Scientist: The target is a secreted protein, or possibly one domain of it: MTTYVITIPGTFLRDPSDDVRSALVRLLRPADPHHTSLGQQEDLDLLTVNDDNTFSIRLEVTADDSRNAEEDAKRTAASALREAGFAPDEAPLGPATVTGIDNQA

The starting design is this antibody Fv: VH: EVQLQQSGAELVRAGSSVKMSCKASGYDLSKYFMNWVKQRPGQGLEWIGYIFERLNITKYNEKFKGKTTLTVDKSSSTAYMQLRSLTSEDSAVYFCARLTVGKDGKWFDYWGQGTTLTVSS VL: DISMTQGTSSLSARLGDRVTISCRASQDVDKYLNWYQQKPDGTVSLLIYYASNLYSGVPSRFSGSGSGTDYSLTISTLEQEDIATYFCQQSYSSDTTFGGGTKLEIK

Folding the sequences together gives this model.
């Protein structure tokens, strides 16, 4: 099992309210990369929303390999968006990628 | 001004494939889902699927999986739909339509003029 | 899938009449219900979204109403250019579906 930081790009097709943004952060907080040494050292934000409504979600995921980590992270992000009121065609998610590996022992 | 211009009518033989186009102008095609809709003569409208080019997302109505491939060429602002293994059941008018999402739901605010496909035996 | 039923497939009315077209969903769609007009030449355009919101540029004689499973489109004073087929659509689910259409003709 290895701990990965996974980045998932997305786009809000309607404006997320401050309440929605807060709800997303709360739902994703268990996977906040700041729980890892890498996330703290690099100050990796859980959620970044840009002025054009593009966003990035960064999650800590422990998995057997990077492919499983990417799948798990994308599933977690999609579930959080659905619970926050965004169907898959209202805040589409792009491919998940590994952007960090926490090798701190 | 937003416009969706579709390719011309097609007459094709059963068993072949066809690829039709939908050229978007007046907006950035990569920022909206492009949808495709089928209308057989005397029947209603049937959603085929959508594509979101910016994030490489496609989704198909289960009835059209295996039949249909949706693609986008961003450089020409053109969406494409390919239908394979054509039968008479594929004879229809096919529309492209842009999905707009708002706080009050989502809707197809711009439609292409339709492409008529006739499949001969 | 959510099925959409337009109970009348064809409707005849005179110019100036008040016309109402109905649409029923197989389950509650929470006003995520849109109306489209298809002219005789095949052109499709949006009229109403979210059950009752008039789309920009659509004449004010068009209105929508309803909630739950039952929705309607009303034309207050029928004009010649309103001769068309009208479709409802639910956008409650990502697998969107349309009603069978109601063709409106002049008597």
């Amino acid at each position: 099992m290895t701990t990965y930081v996974i980045t998932i790009p997305g786009t809000f097709l309607r404006d997320p309210s401050d309440d929605v943004r807060s709800a997303l952060v709360r739902l994703l907080r268990p996977a906040d990369p700041h729980h890892t040494s890498l996330g703290q050292q690099e100050d990796l934000d859980l959620l970044t929303v840009n002025d054009d409504n593009t966003f990035s979600i960064r999650l800590e995921v422990t998995a057997d390999d990077s492919r499983n980590a990417e799948e798990d992270a994308k599933r977690t992000a999609a579930s959080a968006l659905r619970e926050a009121g965004f169907a898959p065609d209202e805040a589409p998610l792009g491919p998940a990628t590994v952007t960090g590996i926490d090798n701190q022992a | 001004e937003v416009q969706l211009q579709q390719s011309g009518a097609e007459l094709v033989r059963a068993g072949s494939s066809v690829k039709m186009s939908c050229k978007a102008s007046g907006y950035d095609l990569s920022k909206y889902f492009m949808n495709w809709v089928k209308q057989r003569p005397g029947q209603g409208l049937e959603w085929i699927g959508y594509i979101f080019e910016r994030l490489n997302i496609t989704k198909y109505n289960e009835k059209f999986k295996g039949k249909t491939t949706l693609t986008v060429d961003k450089s020409s602002s053109t969406a494409y739909m390919q239908l394979r293994s054509l039968t008479s059941e594929d004879s229809a008018v096919y529309f492209c339509a842009r999905l707009t999402v708002g706080k009050d739901g989502k809707w197809f605010d711009y439609w292409g003029q339709g492409t008529t496909l006739t499949v001969s035996s | 899938d959510i099925s959409m039923t337009q109970g009348t497939s064809s409707l005849s009315a005179r110019l100036g009449d008040r016309v109402t077209i109905s649409c029923r969903a197989s389950q509650d769609v929470d006003k995520y219900l849109n109306w489209y007009q298809q002219k005789p030449d095949g052109t499709v355009s949006l009229l109403i979204y979210y059950a009752s919101n008039l789309y920009s540029g659509v004449p004010s004689r068009f209105s929508g109403s309803g909630s739950g499973t039952d929705y309607s489109l009303t034309i207050s004073t029928l004009e010649q250019e309103d001769i068309a087929t009208y479709f409802c659509q639910q956008s409650y689910s990502s697998d969107t579906t349309f009603g069978g259409g109601t063709k409106l003709e002049i008597k």

How does it sit on the target?

Colleague: These structures and binding effects, however plausible, are computed rather than measured. Numbering runs sequentially along each chain, not by an antibody scheme.

The heavy chain dominates the interface. Heavy Phe33, Phe52, Leu55 and Ile57 gather around target Pro92, and both phenylalanines also meet target Leu13, as does heavy Val101. Heavy Tyr50 and Leu99 rest against target Asp89, while heavy Lys106 forms salt bridges with target Asp89 and Glu90.

Scientist: Is heavy Phe52→Val something I'd regret ordering?

Colleague: Probably; predicted binding gets far worse. This CDR-H2 ring lies against target Leu13 and Pro92, and the mutant has no reliable placement. Valine is also hydrophobic, but presumably too short to span those residues.

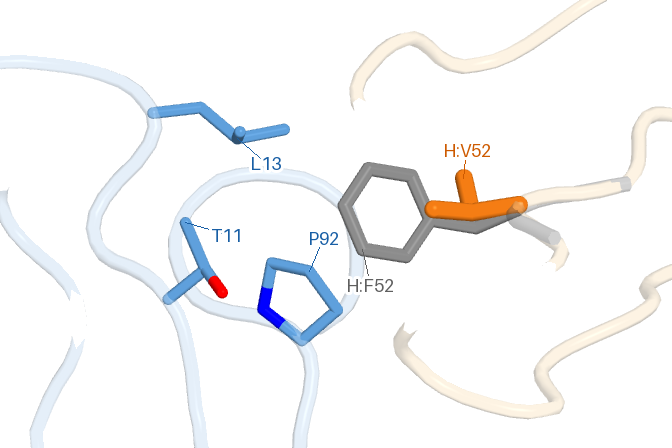
Heavy Phe52→Val is overlaid on the baseline pose near target Thr11, Leu13 and Pro92, with the old side chain gray, the new one orange and target residues blue. These views use one predicted model apiece and draw its polar contacts as dashes; only those that persist from model to model count as bonds in the text.

Scientist: I'm worried heavy Leu55→Val/Ile57→Thr/Gly102→Phe might wreck binding. Should I be?

Colleague: Yes, binding is predicted to worsen greatly. Heavy Leu55 covers target Gly10, Pro92, Leu93 and Gly94, heavy Ile57 adjoins that proline, and heavy Gly102 grazes target Arg14. The new contacts are uncertain. Smaller or more polar side chains may weaken the nonpolar cover, but no single swap can be blamed.

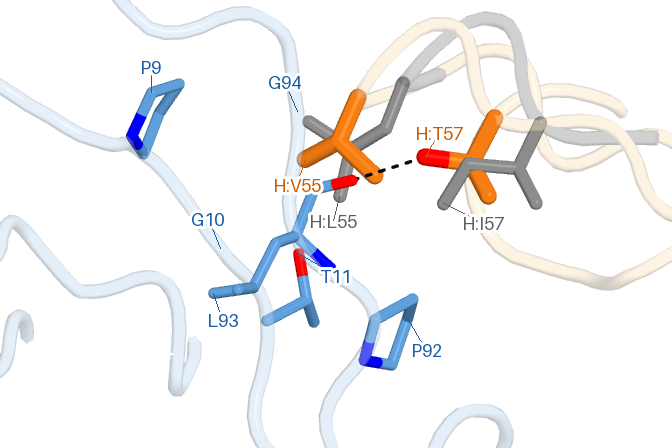
Heavy Leu55→Val/Ile57→Thr appears beside target Pro9 to Thr11 and Pro92 to Gly94.

Scientist: After heavy Phe33→His/Gly102→Trp with light Ser94→Tyr, does the binder attach better?

Colleague: No, it is expected to attach far less well, and no dependable pose emerges. In the baseline, heavy Phe33 meets target Leu13, Asp89 and Pro92, while heavy Gly102 and light Ser94 only brush target Arg14 and Asp89, respectively. Histidine may be too polar, or the added rings too bulky; these effects can't be separated.

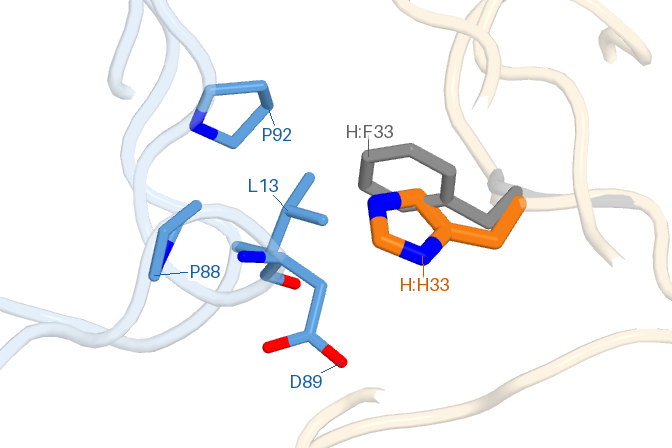
Heavy Phe33→His is overlaid on the baseline pose among target Leu13, Pro88, Asp89 and Pro92.

Scientist: Would I regret ordering heavy Phe33→Trp?

Colleague: Probably; computed binding falls steeply. Tryptophan stays aromatic, yet the mutant cannot be placed with confidence. I infer that the space between target Leu13, Asp89 and Pro92 suits a phenyl ring better than a larger indole.

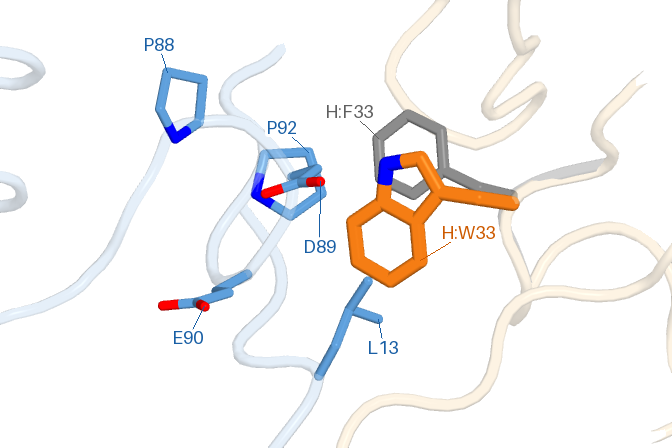
Heavy Phe33→Trp is overlaid on the baseline pose near target Leu13, Asp89, Glu90 and Pro92.

Scientist: Should I worry about heavy Arg54→Ser?

Colleague: Yes, binding is predicted to be much worse, with no trustworthy pose. The arginine only skims target Thr11 and Thr54, so its contacts don't explain such a large loss. Its reach or charge may matter, and serine offers neither.

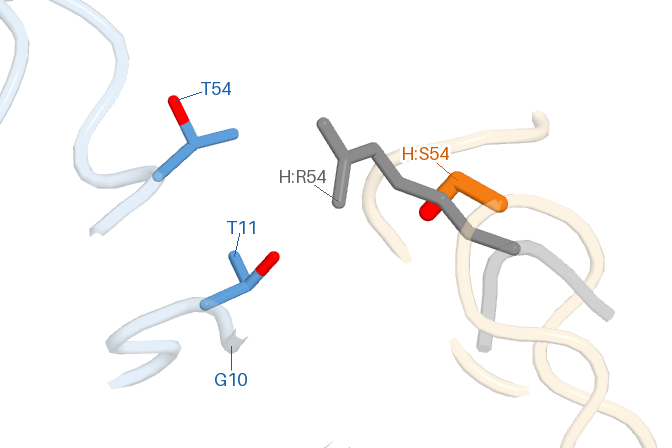
Heavy Arg54→Ser is shown with target Gly10, Thr11 and Thr54.

Scientist: Does the binder attach better after heavy Leu99→Asn?

Colleague: No, modelled attachment is far weaker. This CDR-H3 leucine rests against target Asp89, and where asparagine would sit is unclear. Leucine may also support the binder's own loop packing, a job that a polar amide would do poorly.

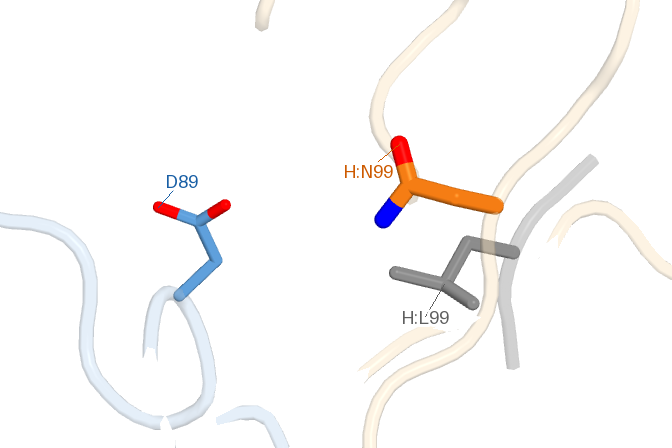
Heavy Leu99→Asn is shown beside target Asp89.

Scientist: Is heavy Gly102→Arg an order I'd regret?

Colleague: No, it improves predicted binding and becomes the baseline. Like the glycine, the arginine only grazes target Arg14, so direct contact doesn't explain the gain. Elsewhere, heavy Lys106 now packs against target Glu90, and light Ser94 against target Asp89. Replacing a flexible glycine may help settle CDR-H3.

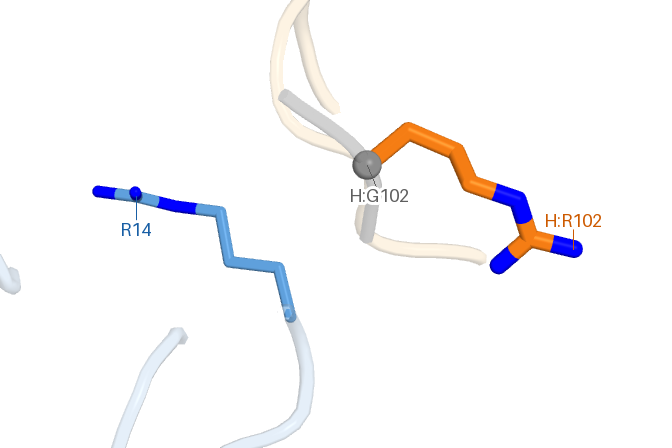
Heavy Gly102→Arg appears next to target Arg14.

Scientist: I'm worried heavy Lys106→Leu might hurt binding. Should I be?

Colleague: Yes, a large loss is predicted. The lysine both packs against and forms salt bridges with target Asp89 and Glu90. Leucine cannot pair with those carboxylates, which likely explains why the mutant finds no convincing pose.

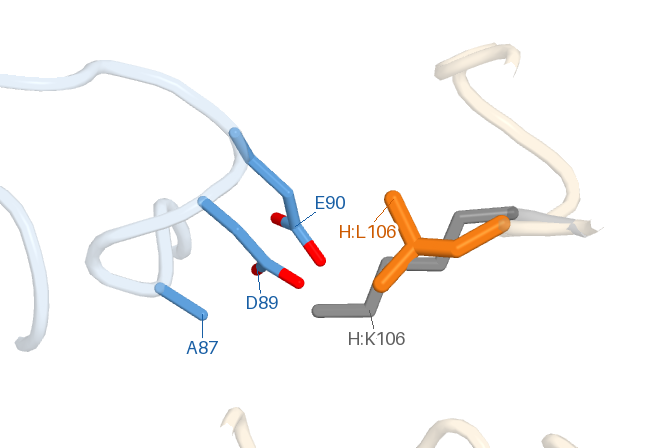
Heavy Lys106→Leu is overlaid on the baseline pose by target Ala87, Asp89 and Glu90.

Scientist: With heavy Arg102 in place, does heavy Arg54→Ser make the binder attach better?

Colleague: No, it is again expected to attach far less well, and its placement is uncertain. Heavy Arg54 has just glancing contact with target Thr11, Asp52 and Thr54 here. The contacts still give no explanation, but a light touch evidently doesn't make a residue dispensable.

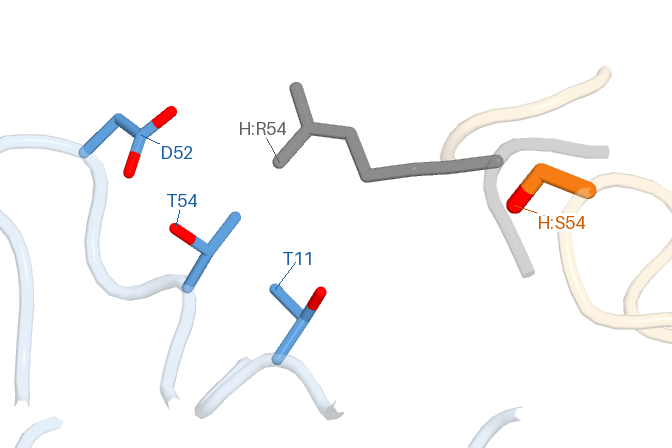
Heavy Arg54→Ser is shown with target Thr11, Asp52 and Thr54.

Scientist: Would I regret heavy Ile57→Leu, binding-wise?

Colleague: Probably; predicted binding is far worse. Isoleucine sits snugly against target Pro92 and Leu93, whereas leucine hardly reaches them. New packing of heavy Phe52 against target Thr11, and heavy Arg54 against target Thr54, doesn't compensate. Isoleucine branches closer to the backbone, and that shape may matter here.

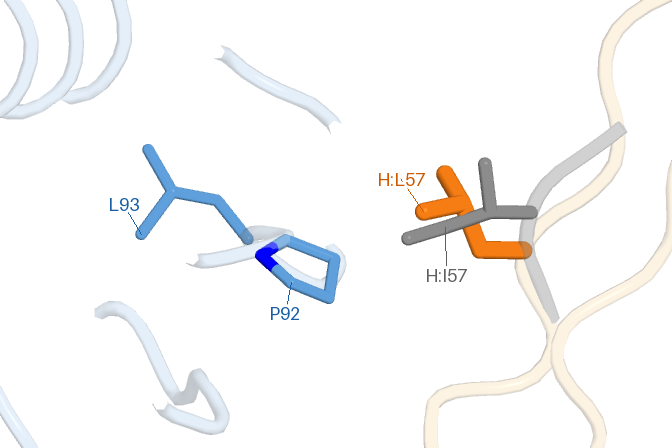
Heavy Ile57→Leu appears beside target Pro92 and Leu93.

Scientist: Should I be concerned about heavy Ser30→Thr?

Colleague: No, it seems to leave predicted binding alone. Neither side chain keeps lasting contact with the target, so the extra methyl group in CDR-H1 probably has little to act on. The baseline keeps serine.

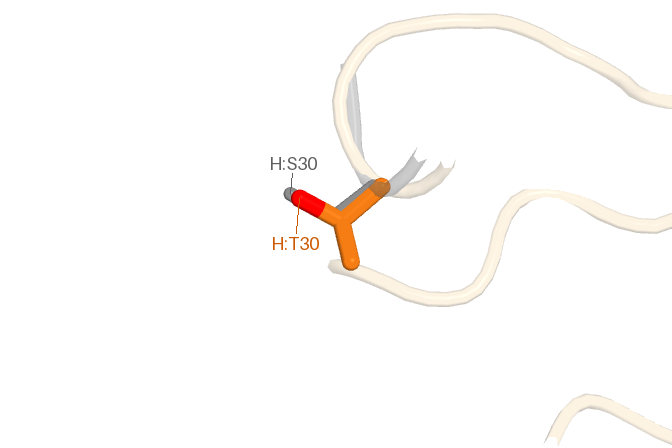
Heavy Ser30→Thr is shown with no target residue close enough to draw.

Scientist: On this baseline, does heavy Phe33→Trp improve attachment?

Colleague: No, computed attachment is again much poorer, with no reliable pose. Phenylalanine still fits against target Leu13, Asp89 and Pro92 in the baseline, and heavy Arg102 apparently does nothing to accommodate the larger ring.

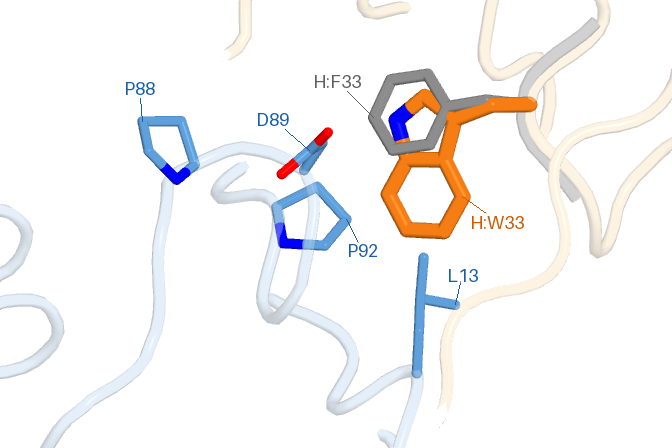
Heavy Phe33→Trp is overlaid on the baseline pose among target Leu13, Pro88, Asp89 and Pro92.

Scientist: Is heavy Tyr32→His/Leu55→Phe/Arg102→Asp something I'd regret ordering?

Colleague: No, predicted binding improves, and all three swaps enter the baseline. Heavy Phe55 covers the same target residues as the leucine: Pro9, Gly10, Pro92, Leu93 and Gly94. A broad ring may suit this surface, since glycines leave the backbone accessible and prolines offer nonpolar faces. Heavy position 32 still makes no lasting contact, and heavy position 102 still just brushes target Arg14 despite the reversed charge.

Meanwhile, heavy Arg54 gains hydrogen bonds to target Thr11 and the backbone of target Gly10, and packs against target Thr54. Heavy Leu99 and light Ser94 lose their packing against target Asp89. This mutant alone can't assign credit to any one swap.

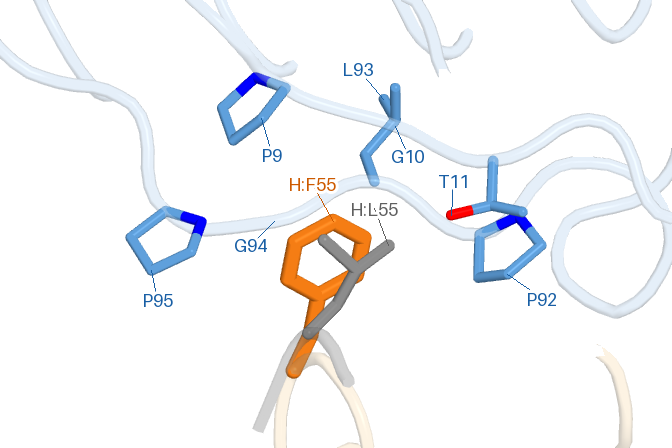
Heavy Leu55→Phe is shown with target Pro9 to Thr11 and Pro92 to Pro95.

Scientist: Should I worry that heavy Phe55→Leu/Ile57→Val/Asp102→Arg might wreck binding?

Colleague: No, predicted binding is about the same, and the baseline stays. Heavy Leu55 keeps the ring's partners, heavy Val57 only skims target Pro92 and Leu93, and heavy Arg102 grazes target Arg14. Heavy Arg54 loses its hydrogen bond to target Gly10, while heavy Leu99 and light Ser94 regain packing against target Asp89. Gains and losses may cancel, and valine does preserve isoleucine's branching near the backbone.

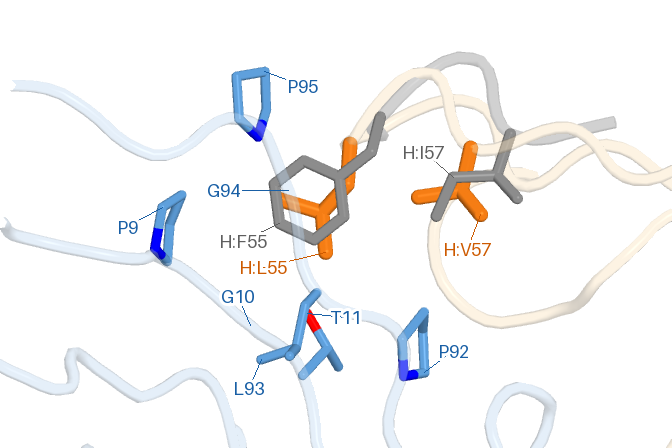
Heavy Phe55→Leu/Ile57→Val appears beside target Pro9 to Thr11 and Pro92 to Pro95.

Scientist: Could you say whether heavy Phe52→Leu/Arg54→Gln/Val101→Lys makes it attach better?

Colleague: It is predicted to attach far less well, with no credible pose. In the baseline, heavy Phe52 meets target Thr11, Leu13 and Pro92, heavy Arg54 makes its hydrogen bonds, and heavy Val101 lies against target Leu13, Arg14 and Glu90. Losing the ring, losing the guanidinium group or putting a charge beside target Leu13 and Arg14 could each contribute.

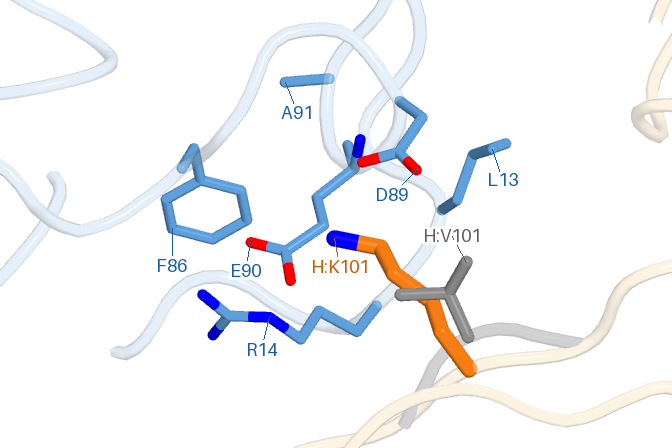
Heavy Val101→Lys is overlaid on the baseline pose near target Leu13, Arg14, Phe86 and Glu90.

Scientist: Would I regret ordering heavy Phe55→Leu alone?

Colleague: Probably; predicted binding gets worse, so phenylalanine stays. Both side chains touch the same target residues, which suggests the ring covers them more fully. This isolates a benefit of heavy Phe55 on this baseline, and implies that heavy Ile57→Val/Asp102→Arg together offset its removal earlier.

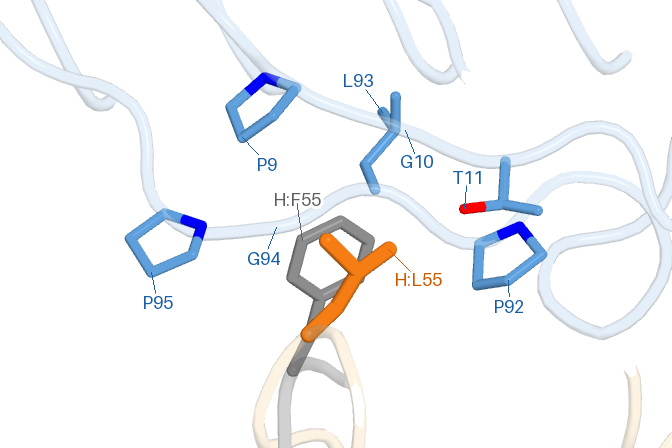
Heavy Phe55→Leu is shown with target Pro9 to Thr11 and Pro92 to Pro95.

Scientist: Which design comes out best overall?

Colleague: The one carrying heavy Tyr32→His/Leu55→Phe/Gly102→Asp relative to the start: VH: EVQLQQSGAELVRAGSSVKMSCKASGYDLSKHFMNWVKQRPGQGLEWIGYIFERFNITKYNEKFKGKTTLTVDKSSSTAYMQLRSLTSEDSAVYFCARLTVDKDGKWFDYWGQGTTLTVSS VL: DISMTQGTSSLSARLGDRVTISCRASQDVDKYLNWYQQKPDGTVSLLIYYASNLYSGVPSRFSGSGSGTDYSLTISTLEQEDIATYFCQQSYSSDTTFGGGTKLEIK

It is predicted to bind far better than the starting design, with a confidently modelled interface. In that interface, heavy Lys31 also packs against target Thr11 and Asp52 and hydrogen-bonds to the latter's backbone.

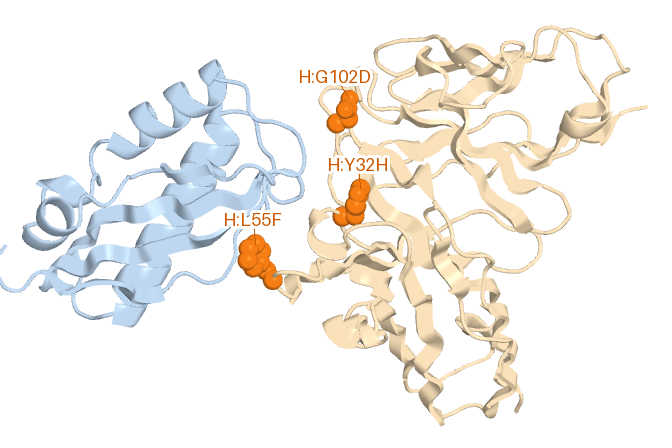
The whole final complex shows the target in pale blue, the binder in pale orange and side chains that differ from the start as orange spheres.

Scientist: So what does this target want from a binder?

Colleague: The predictions favor closely fitted nonpolar side chains around target Leu13 and Pro92: phenylalanines at heavy positions 33, 52 and 55, and isoleucine at heavy 57, where valine is tolerated in one combination. They also favor heavy Lys106 against target Asp89 and Glu90, and heavy Arg54 reaching target Gly10 and Thr11. Heavy Tyr50 and Val101 remain in the interface, though neither is tested alone. Heavy position 102 accommodates either arginine or aspartate, so no particular charge seems required.

On the heavy chain, the predictions argue against tryptophan at 33, valine at 52, serine at 54, leucine at 57, asparagine at 99 and losing the charge at 106. Around target Pro92, shape appears to matter enough that even a conservative swap can cost much of the predicted binding.